The target was a bacterial addiction module toxin of the RelE/StbE family: MLEIELKKKFTKDLKKYILNQKIELEVFDLVVENLRNQIPLDKRFKDHALSGTYKGCRECHIKPDVLLVYRVKDNVLTLVRLGSHSELF

The starting binder was a nanobody of 119 residues: EVQLVESGGGLVKPGGSLRLSCAASGFMFSSADMFWFRQAPGKEREFVSAIDAVDDQHYADSVKGRFTISRDNAKNSLYLQMNSLRAEDTAVYYCVTEERTRSGFKFYWGQGTLVTVSS

Predicted starting complex, target first:
């Protein structure tokens, strides 16, 4: 099971999405739990590697326009950002 | 181990009031963000209200002006005062917190307390 690190921007992103009712916490928890256990995400989450600014990170879709940007390195799952495509790219 | 136990639900007529309580243990309550969520039959769980460690309060638009969140750090308790209740407020109400440790990041949910608003 991976250790977890939360970036400050991610923490602010998540709070904003919770308070504005833009995220389903049950789905978010499922995704994070699978990532921590290194279980492949269901295809519906469209998990894939990123390039450019987020080289070394991956993204998945909590829902169609709610993206989780994360990184796995050295036994640590780092949650980097949460948001829409236009907000993050 | 994080434990959250809600109480205070019941049957109430439209326009009535209820006060929900959540007894918390197993984490540092005074430094935690606390939330109320609810789930109506056949619907997804939805945000109701939040209070952070510095007592900043937030409300869903549907409950603003009618619901008041508060906390008592000495009693490790979270409260939701619900006034001017409507039929659409009928739901199971959940106390929620997030746990942040090096070994975990997860939302913890109480078992819920049922609020029924009906004539």
């Amino acid at each position: 099971m991976l250790e977890i690190e939360l970036k400050k921007k991610f923490t602010k992103d998540l709070k904003k999405y919770i308070l504005n009712q833009k995220i389903e916490l049950e789905v978010f928890d499922l995704v994070v739990e699978n990532l921590r256990n290194q279980i492949p995400l269901d295809k519906r989450f469209k998990d894939h590697a990123l390039s450019g600014t987020y080289k070394g990170c991956r993204e998945c879709h909590i829902k169609p326009d709610v993206l989780l940007v994360y990184r796995v390195k050295d036994n640590v799952l780092t949650l980097v950002r949460l948001g829409s495509h236009s907000e993050l790219f | 181990e994080v434990q959250l136990v809600e109480s205070g639900g019941g049957l109430v007529k439209p326009g009535g009031s209820l006060r929900l309580s959540c007894a918390a243990s197993g984490f540092m309550f005074s430094s935690a963000d606390m939330f109320w969520f609810r789930q109506a039959p056949g619907k997804e769980r939805e945000f109701v209200s939040a209070i952070d460690a510095v007592d900043d309060q937030h409300y869903a638009d549907s409950v603003k002006g009618r619901f008041t969140i508060s906390r008592d750090n000495a009693k490790n308790s979270l409260y939701l005062q619900m006034n001017s209740l409507r039929a659409e407020d009928t739901a199971v109400y959940y106390c929620v917190t997030e746990e942040r440790t090096r070994s975990g990041f997860k939302f913890y949910w109480g078992q819920g307390t049922l609020v029924t608003v009906s004539s």

The site lay mostly on the target's helices, where F10, L14, I18, L19, L25 and F28 formed a hydrophobic surface together with the strand residues I4, L6 and L79. The target also presented the acidic E3, E24, E26 and D29 and the basic K15 and R36. The nanobody covered the hydrophobic part with F105 and F107 of CDR3, helped by aromatic residues from its other loops and framework.

All structures and binding changes described here were computed from predicted interfaces, and none was measured. Numbering is sequential along each chain rather than by an antibody scheme, and residues belong to the binder unless marked as the target's.

## Round 1: positions 104 and 105

Binding after G104->E/F105->L was predicted to be weaker than at the start. E104 gained a salt bridge with target R36, but the smaller L105 kept only target I4, L6 and F28, losing F10, L14 and L79. The new charge pair probably could not repay the lost hydrophobic packing.

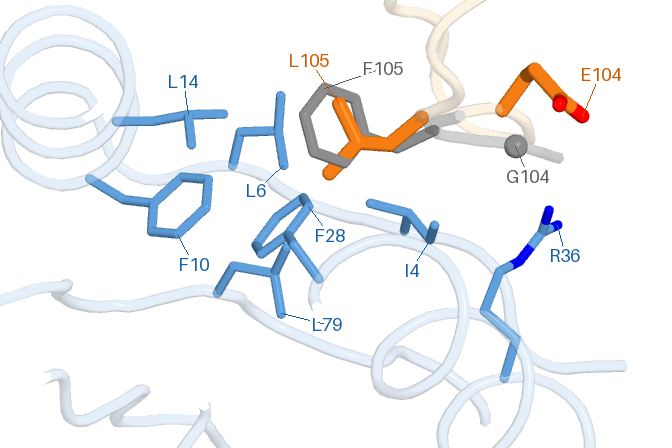
G104->E/F105->L beside target I4, L6, F10, L14, F28, R36 and L79, with old side chains in gray, new ones in orange and target residues in blue. These views use one predicted model apiece and draw its polar contacts as dashes; the text goes by what most predictions agree on, which may be fewer bonds.

## Round 2: positions 102 and 105

The binder with R102->L/F105->M was a far weaker predicted hit than the starting design, and it could not be placed reliably on the target. R102 had made a backbone hydrogen bond with target I4, and F105 had sat among hydrophobic side chains. Flexible methionine may have been a poor stand-in for a flat ring, though either substitution could have been responsible.

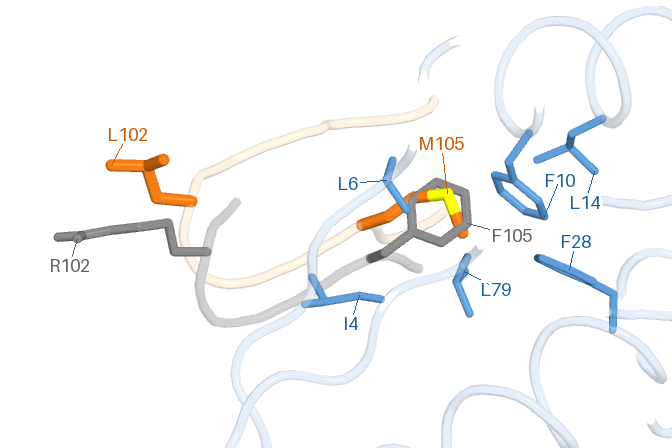
R102->L/F105->M with target I4, L6, F10, L14, F28 and L79.

## Round 3: positions 98 and 106

E98->M/K106->R gave a worse predicted binder. Methionine, like the glutamate before it, only grazed target L14. R106 put its positive charge near target R36, and F107 stopped packing against target D29, so the pair seemed to bring costs without a useful new contact.

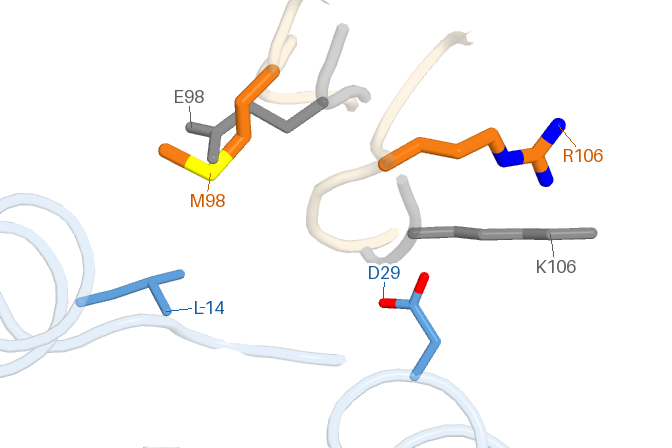
E98->M/K106->R with target L14 and D29.

## Round 4: positions 33 and 107

Modelled binding after D33->Y/F107->I was far weaker, and no dependable complex emerged. D33 in CDR1 had hardly reached target K15, whereas F107 had lain against target L14, I18, L25, F28 and D29. Branched isoleucine may have fitted that space badly, but the bulky tyrosine could also have interfered.

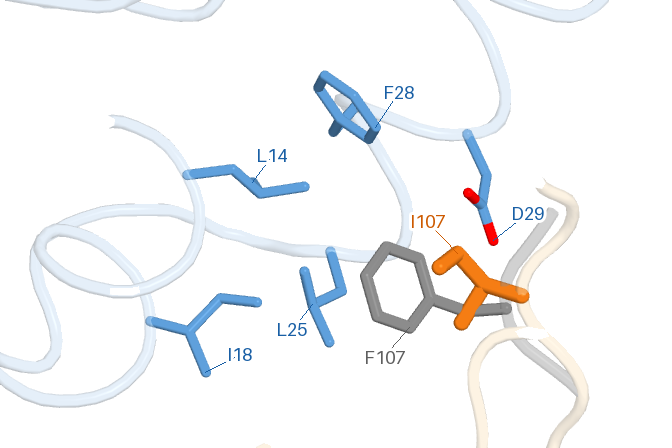
F107->I laid onto the earlier design's pose, with target L14, I18, L25, F28 and D29.

## Round 5: positions 103 and 106

With S103->D/K106->H, the binder was a weaker computed hit than the starting design. Position 103 kept its backbone hydrogen bond to target R36, and position 106 still only brushed target D29. The contacts did not explain the decline.

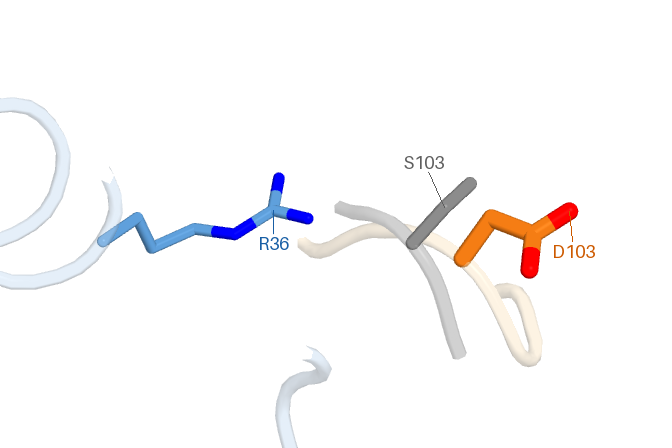
S103->D with target R36.

## Round 6: positions 103 and 107

S103->R/F107->H made a far better predicted binder, which became the best design so far. R103 kept the backbone hydrogen bond to target R36. H107 gave up packing against target L14, I18 and F28, and F105 lost its packing with target I4. However, the histidine stayed against target L25 and D29, and added a hydrogen bond to that aspartate alongside the existing backbone one.

Histidine offers a flat ring with polar nitrogens, which plausibly suited a spot where hydrophobic surface met a carboxylate. Its share of the gain could not be separated from that of R103, and both were carried forward.

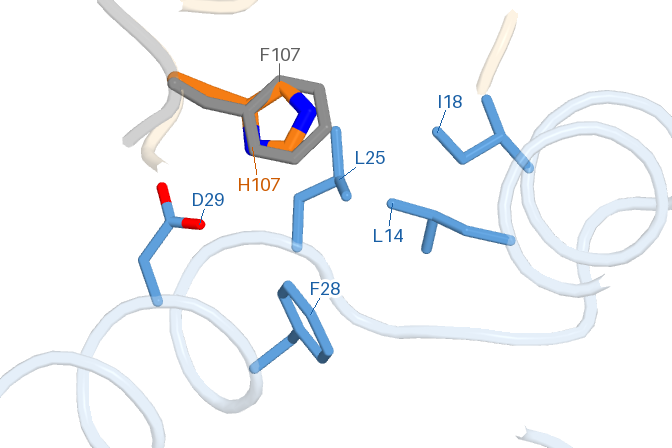
F107->H with target L14, I18, L25, F28 and D29.

## Round 7: positions 58 and 103

Predicted binding after H58->Y/R103->I was about the same, so the round 6 design stayed. In CDR2, Y58 retained the contact with target L19 and added packing and a hydrogen bond with target K15. I103 preserved the bond to target R36, as a backbone interaction allows. The substitutions may each have been neutral, or may have cancelled out.

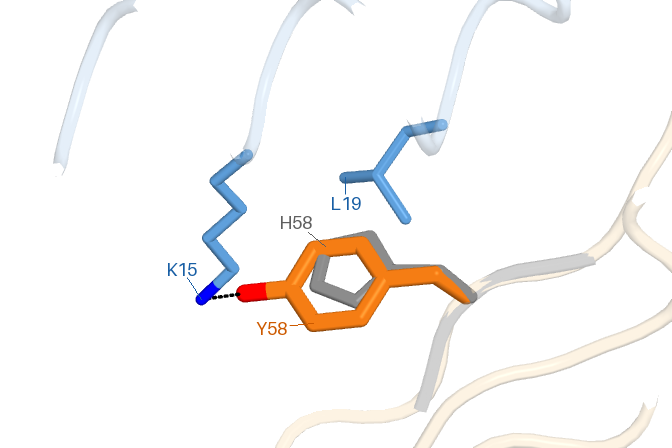
H58->Y with target K15 and L19.

## Round 8: positions 35 and 102

The binder carrying F35->L/R102->Y was a weaker modelled hit than the best design so far. In CDR1, leucine scarcely reached target I18, against which the phenylalanine had rested, while Y102 kept the backbone bond to target I4. New packing of F47 with target I18 and of H58 with target K15 was apparently not enough to compensate.

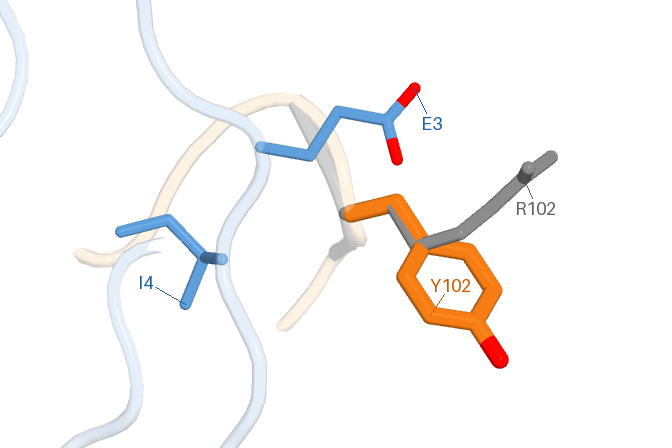
R102->Y with target E3 and I4.

## Round 9: positions 58 and 106

H58->V/K106->R produced a far worse predicted binder, whose position on the target was uncertain. H58 had leaned on target L19, and valine may have been too short to do so. With no trustworthy new contacts to inspect, a contribution from R106 could not be excluded.

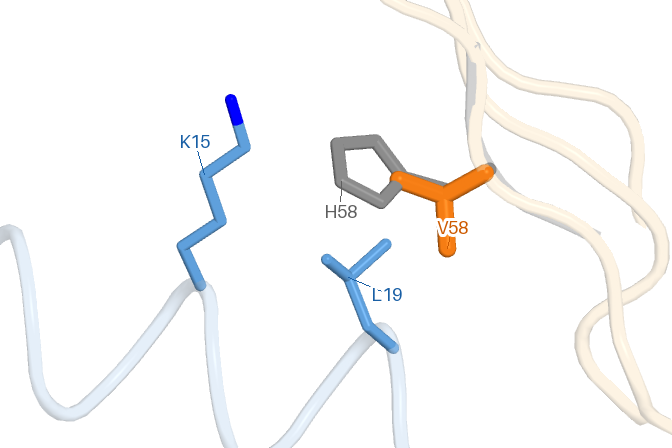
H58->V laid onto the earlier design's pose, with target K15 and L19.

## Round 10: positions 58 and 102

Binding after H58->I/R102->Y was computed to be far weaker, and the nanobody shifted on the target. I58 lost target L19 and found no stable partner, while Y102 lost the backbone bond to target I4. F35 and F47 also ceased packing against target I18 and Q21, respectively, so the disruption reached beyond the substituted positions.

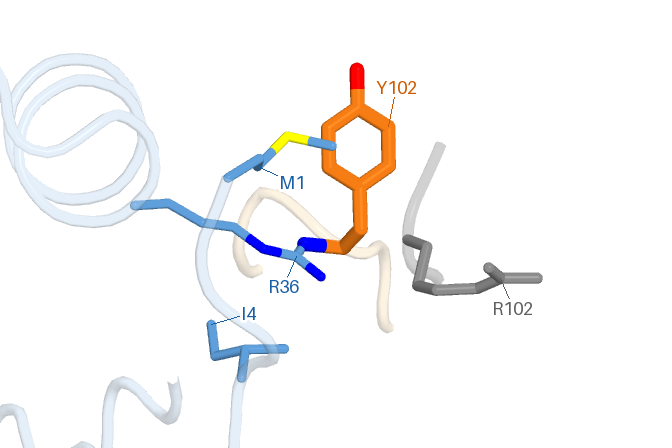
R102->Y with the old binder laid onto the new pose, beside target M1, I4 and R36.

## Round 11: positions 35 and 101

The F35->L/T101->L binder was a weaker predicted hit than the best design so far. L35 again fell short of packing with target I18, and L101 lost the threonine's faint contact with target I4, although F105 regained that residue. Leucine at 35 had now accompanied a decline twice, suggesting that the ring's reach mattered.

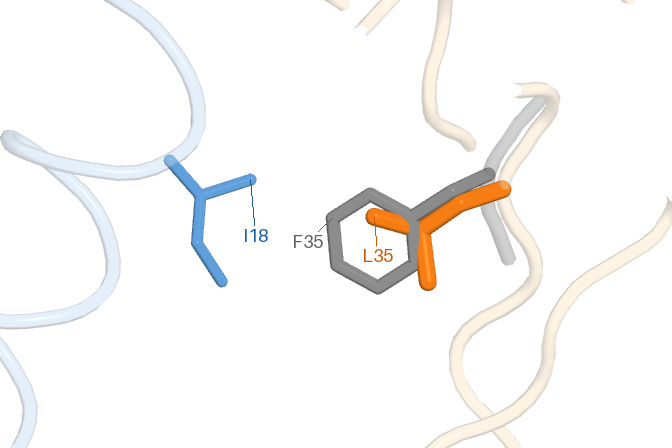
F35->L with target I18.

## Round 12: positions 100 and 106

R100->A/K106->R yielded a better modelled binder, and both substitutions joined the best design so far. The contacts offered no clear reason: A100 largely withdrew from target L6, and R106 sat near the like charge of target R36. Since K106->R had appeared in two losing pairs, removing the long, charged R100 may have been the helpful part, but it was never tested alone.

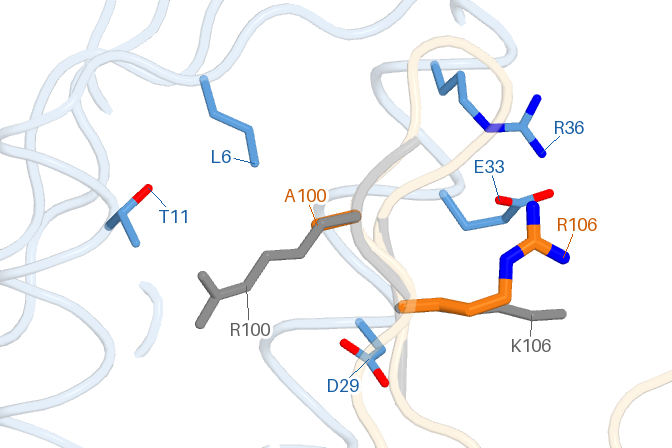
R100->A/K106->R with target L6, T11, D29, E33 and R36.

## Round 13: positions 105 and 107

Expected binding after F105->L/H107->F was far weaker than for the round 12 design, with no convincing bound arrangement. Leucine at 105 had already covered less of the target in round 1, and phenylalanine at 107 could not supply histidine's side-chain hydrogen bond to target D29. The pair probably undermined both anchors at once.

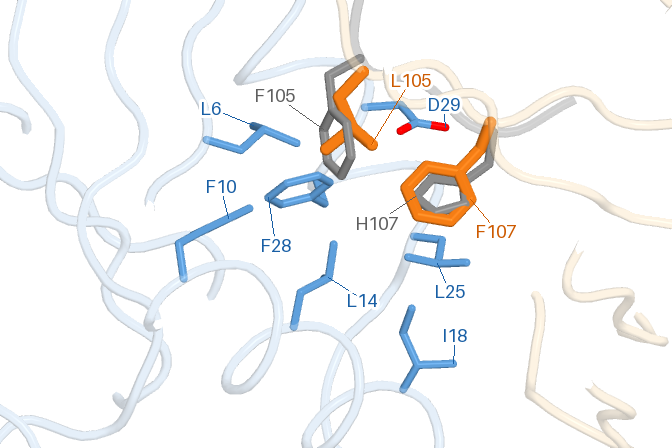
F105->L/H107->F with target L6, F10, L14, I18, L25, F28 and D29.

## Round 14: positions 101 and 106

With T101->D/R106->Y, the binder was a weaker computed hit than the best design so far. Y106 removed the like-charge pairing with target R36 and packed against target D29, F105 regained target I4, and D101 remained at the fringe of the interface. These contacts looked favorable and left the result unexplained, although the pair did make CDR3 more negative near an acidic site.

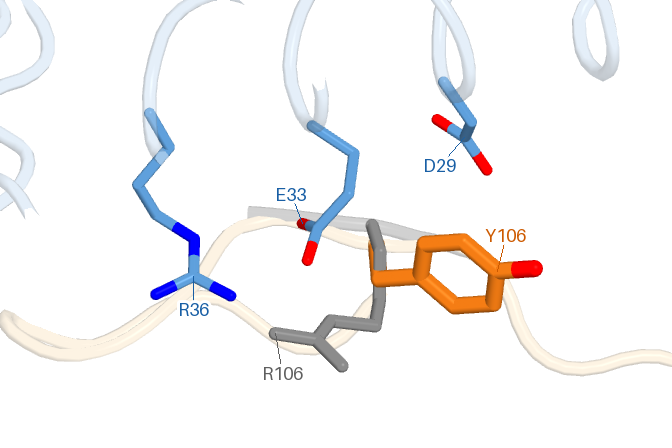
R106->Y with target D29, E33 and R36.

## Round 15: positions 102 and 106

R102->Y/R106->E gave a far worse predicted binder that could not be positioned with confidence. In the best design so far, R102 formed a salt bridge with target E3, which tyrosine could not replace. Glutamate at 106 might have complemented target R36, but target D29 was also close. Losing both positive charges plausibly spoiled the electrostatic match.

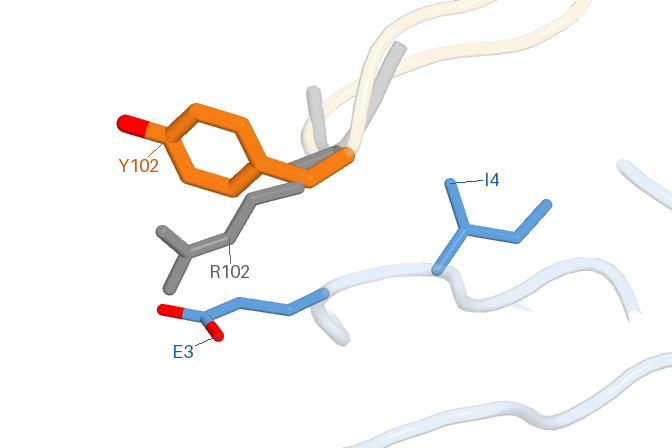
R102->Y with target E3 and I4.

## Round 16: positions 103 and 107

Binding after R103->D/H107->R was predicted to be far weaker, and the model settled on no reliable complex. H107 had rested on target L25 while hydrogen bonding to target D29. Arginine can pair with aspartate, but may have been too long for this space. Aspartate at 103, whose backbone had bonded to target R36 in round 5, also reversed a charge and could have shared the blame.

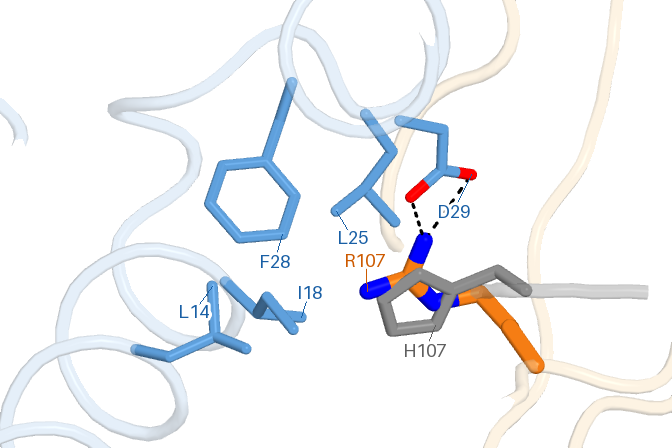
H107->R with target L14, I18, L25, F28 and D29.

## The final design

The best design overall came from round 12. It carried R100->A/S103->R/K106->R/F107->H, all in CDR3, and was predicted to bind far better than the start, through a confidently modelled interface.

Its sequence was: EVQLVESGGGLVKPGGSLRLSCAASGFMFSSADMFWFRQAPGKEREFVSAIDAVDDQHYADSVKGRFTISRDNAKNSLYLQMNSLRAEDTAVYYCVTEEATRRGFRHYWGQGTLVTVSS

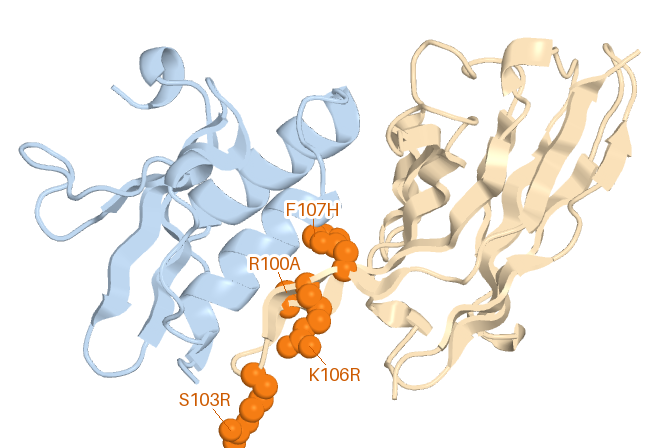
The whole final complex, with the target in pale blue, the binder in pale orange and the side chains that differ from the start as orange spheres.

## What the target wanted

Substitutions always came in pairs, so preferences at single positions remained inferences. The predictions favored phenylalanine at 105 against target L6, F10, L14, F28 and L79, and histidine at 107, combining packing on target L25 with hydrogen bonding to target D29. They also favored arginine at 102, beside target E3 and I4, and a small side chain at 100, at least alongside R106. Position 103 held target R36 through its backbone and accommodated arginine or isoleucine.

Outside CDR3, the predictions favored rings: phenylalanine at 35 for target I18, and histidine or tyrosine at 58 for target L19. The framework contacts were never varied, with F37 and W109 on target L25, F47 on target L19, and R45 paired with target E26.

The designs predicted to fare worse pointed to what to avoid: aliphatic replacements for the rings at 35, 58, 105 and 107, arginine at 107, loss of R102, and new acidic residues in CDR3, even next to target R36.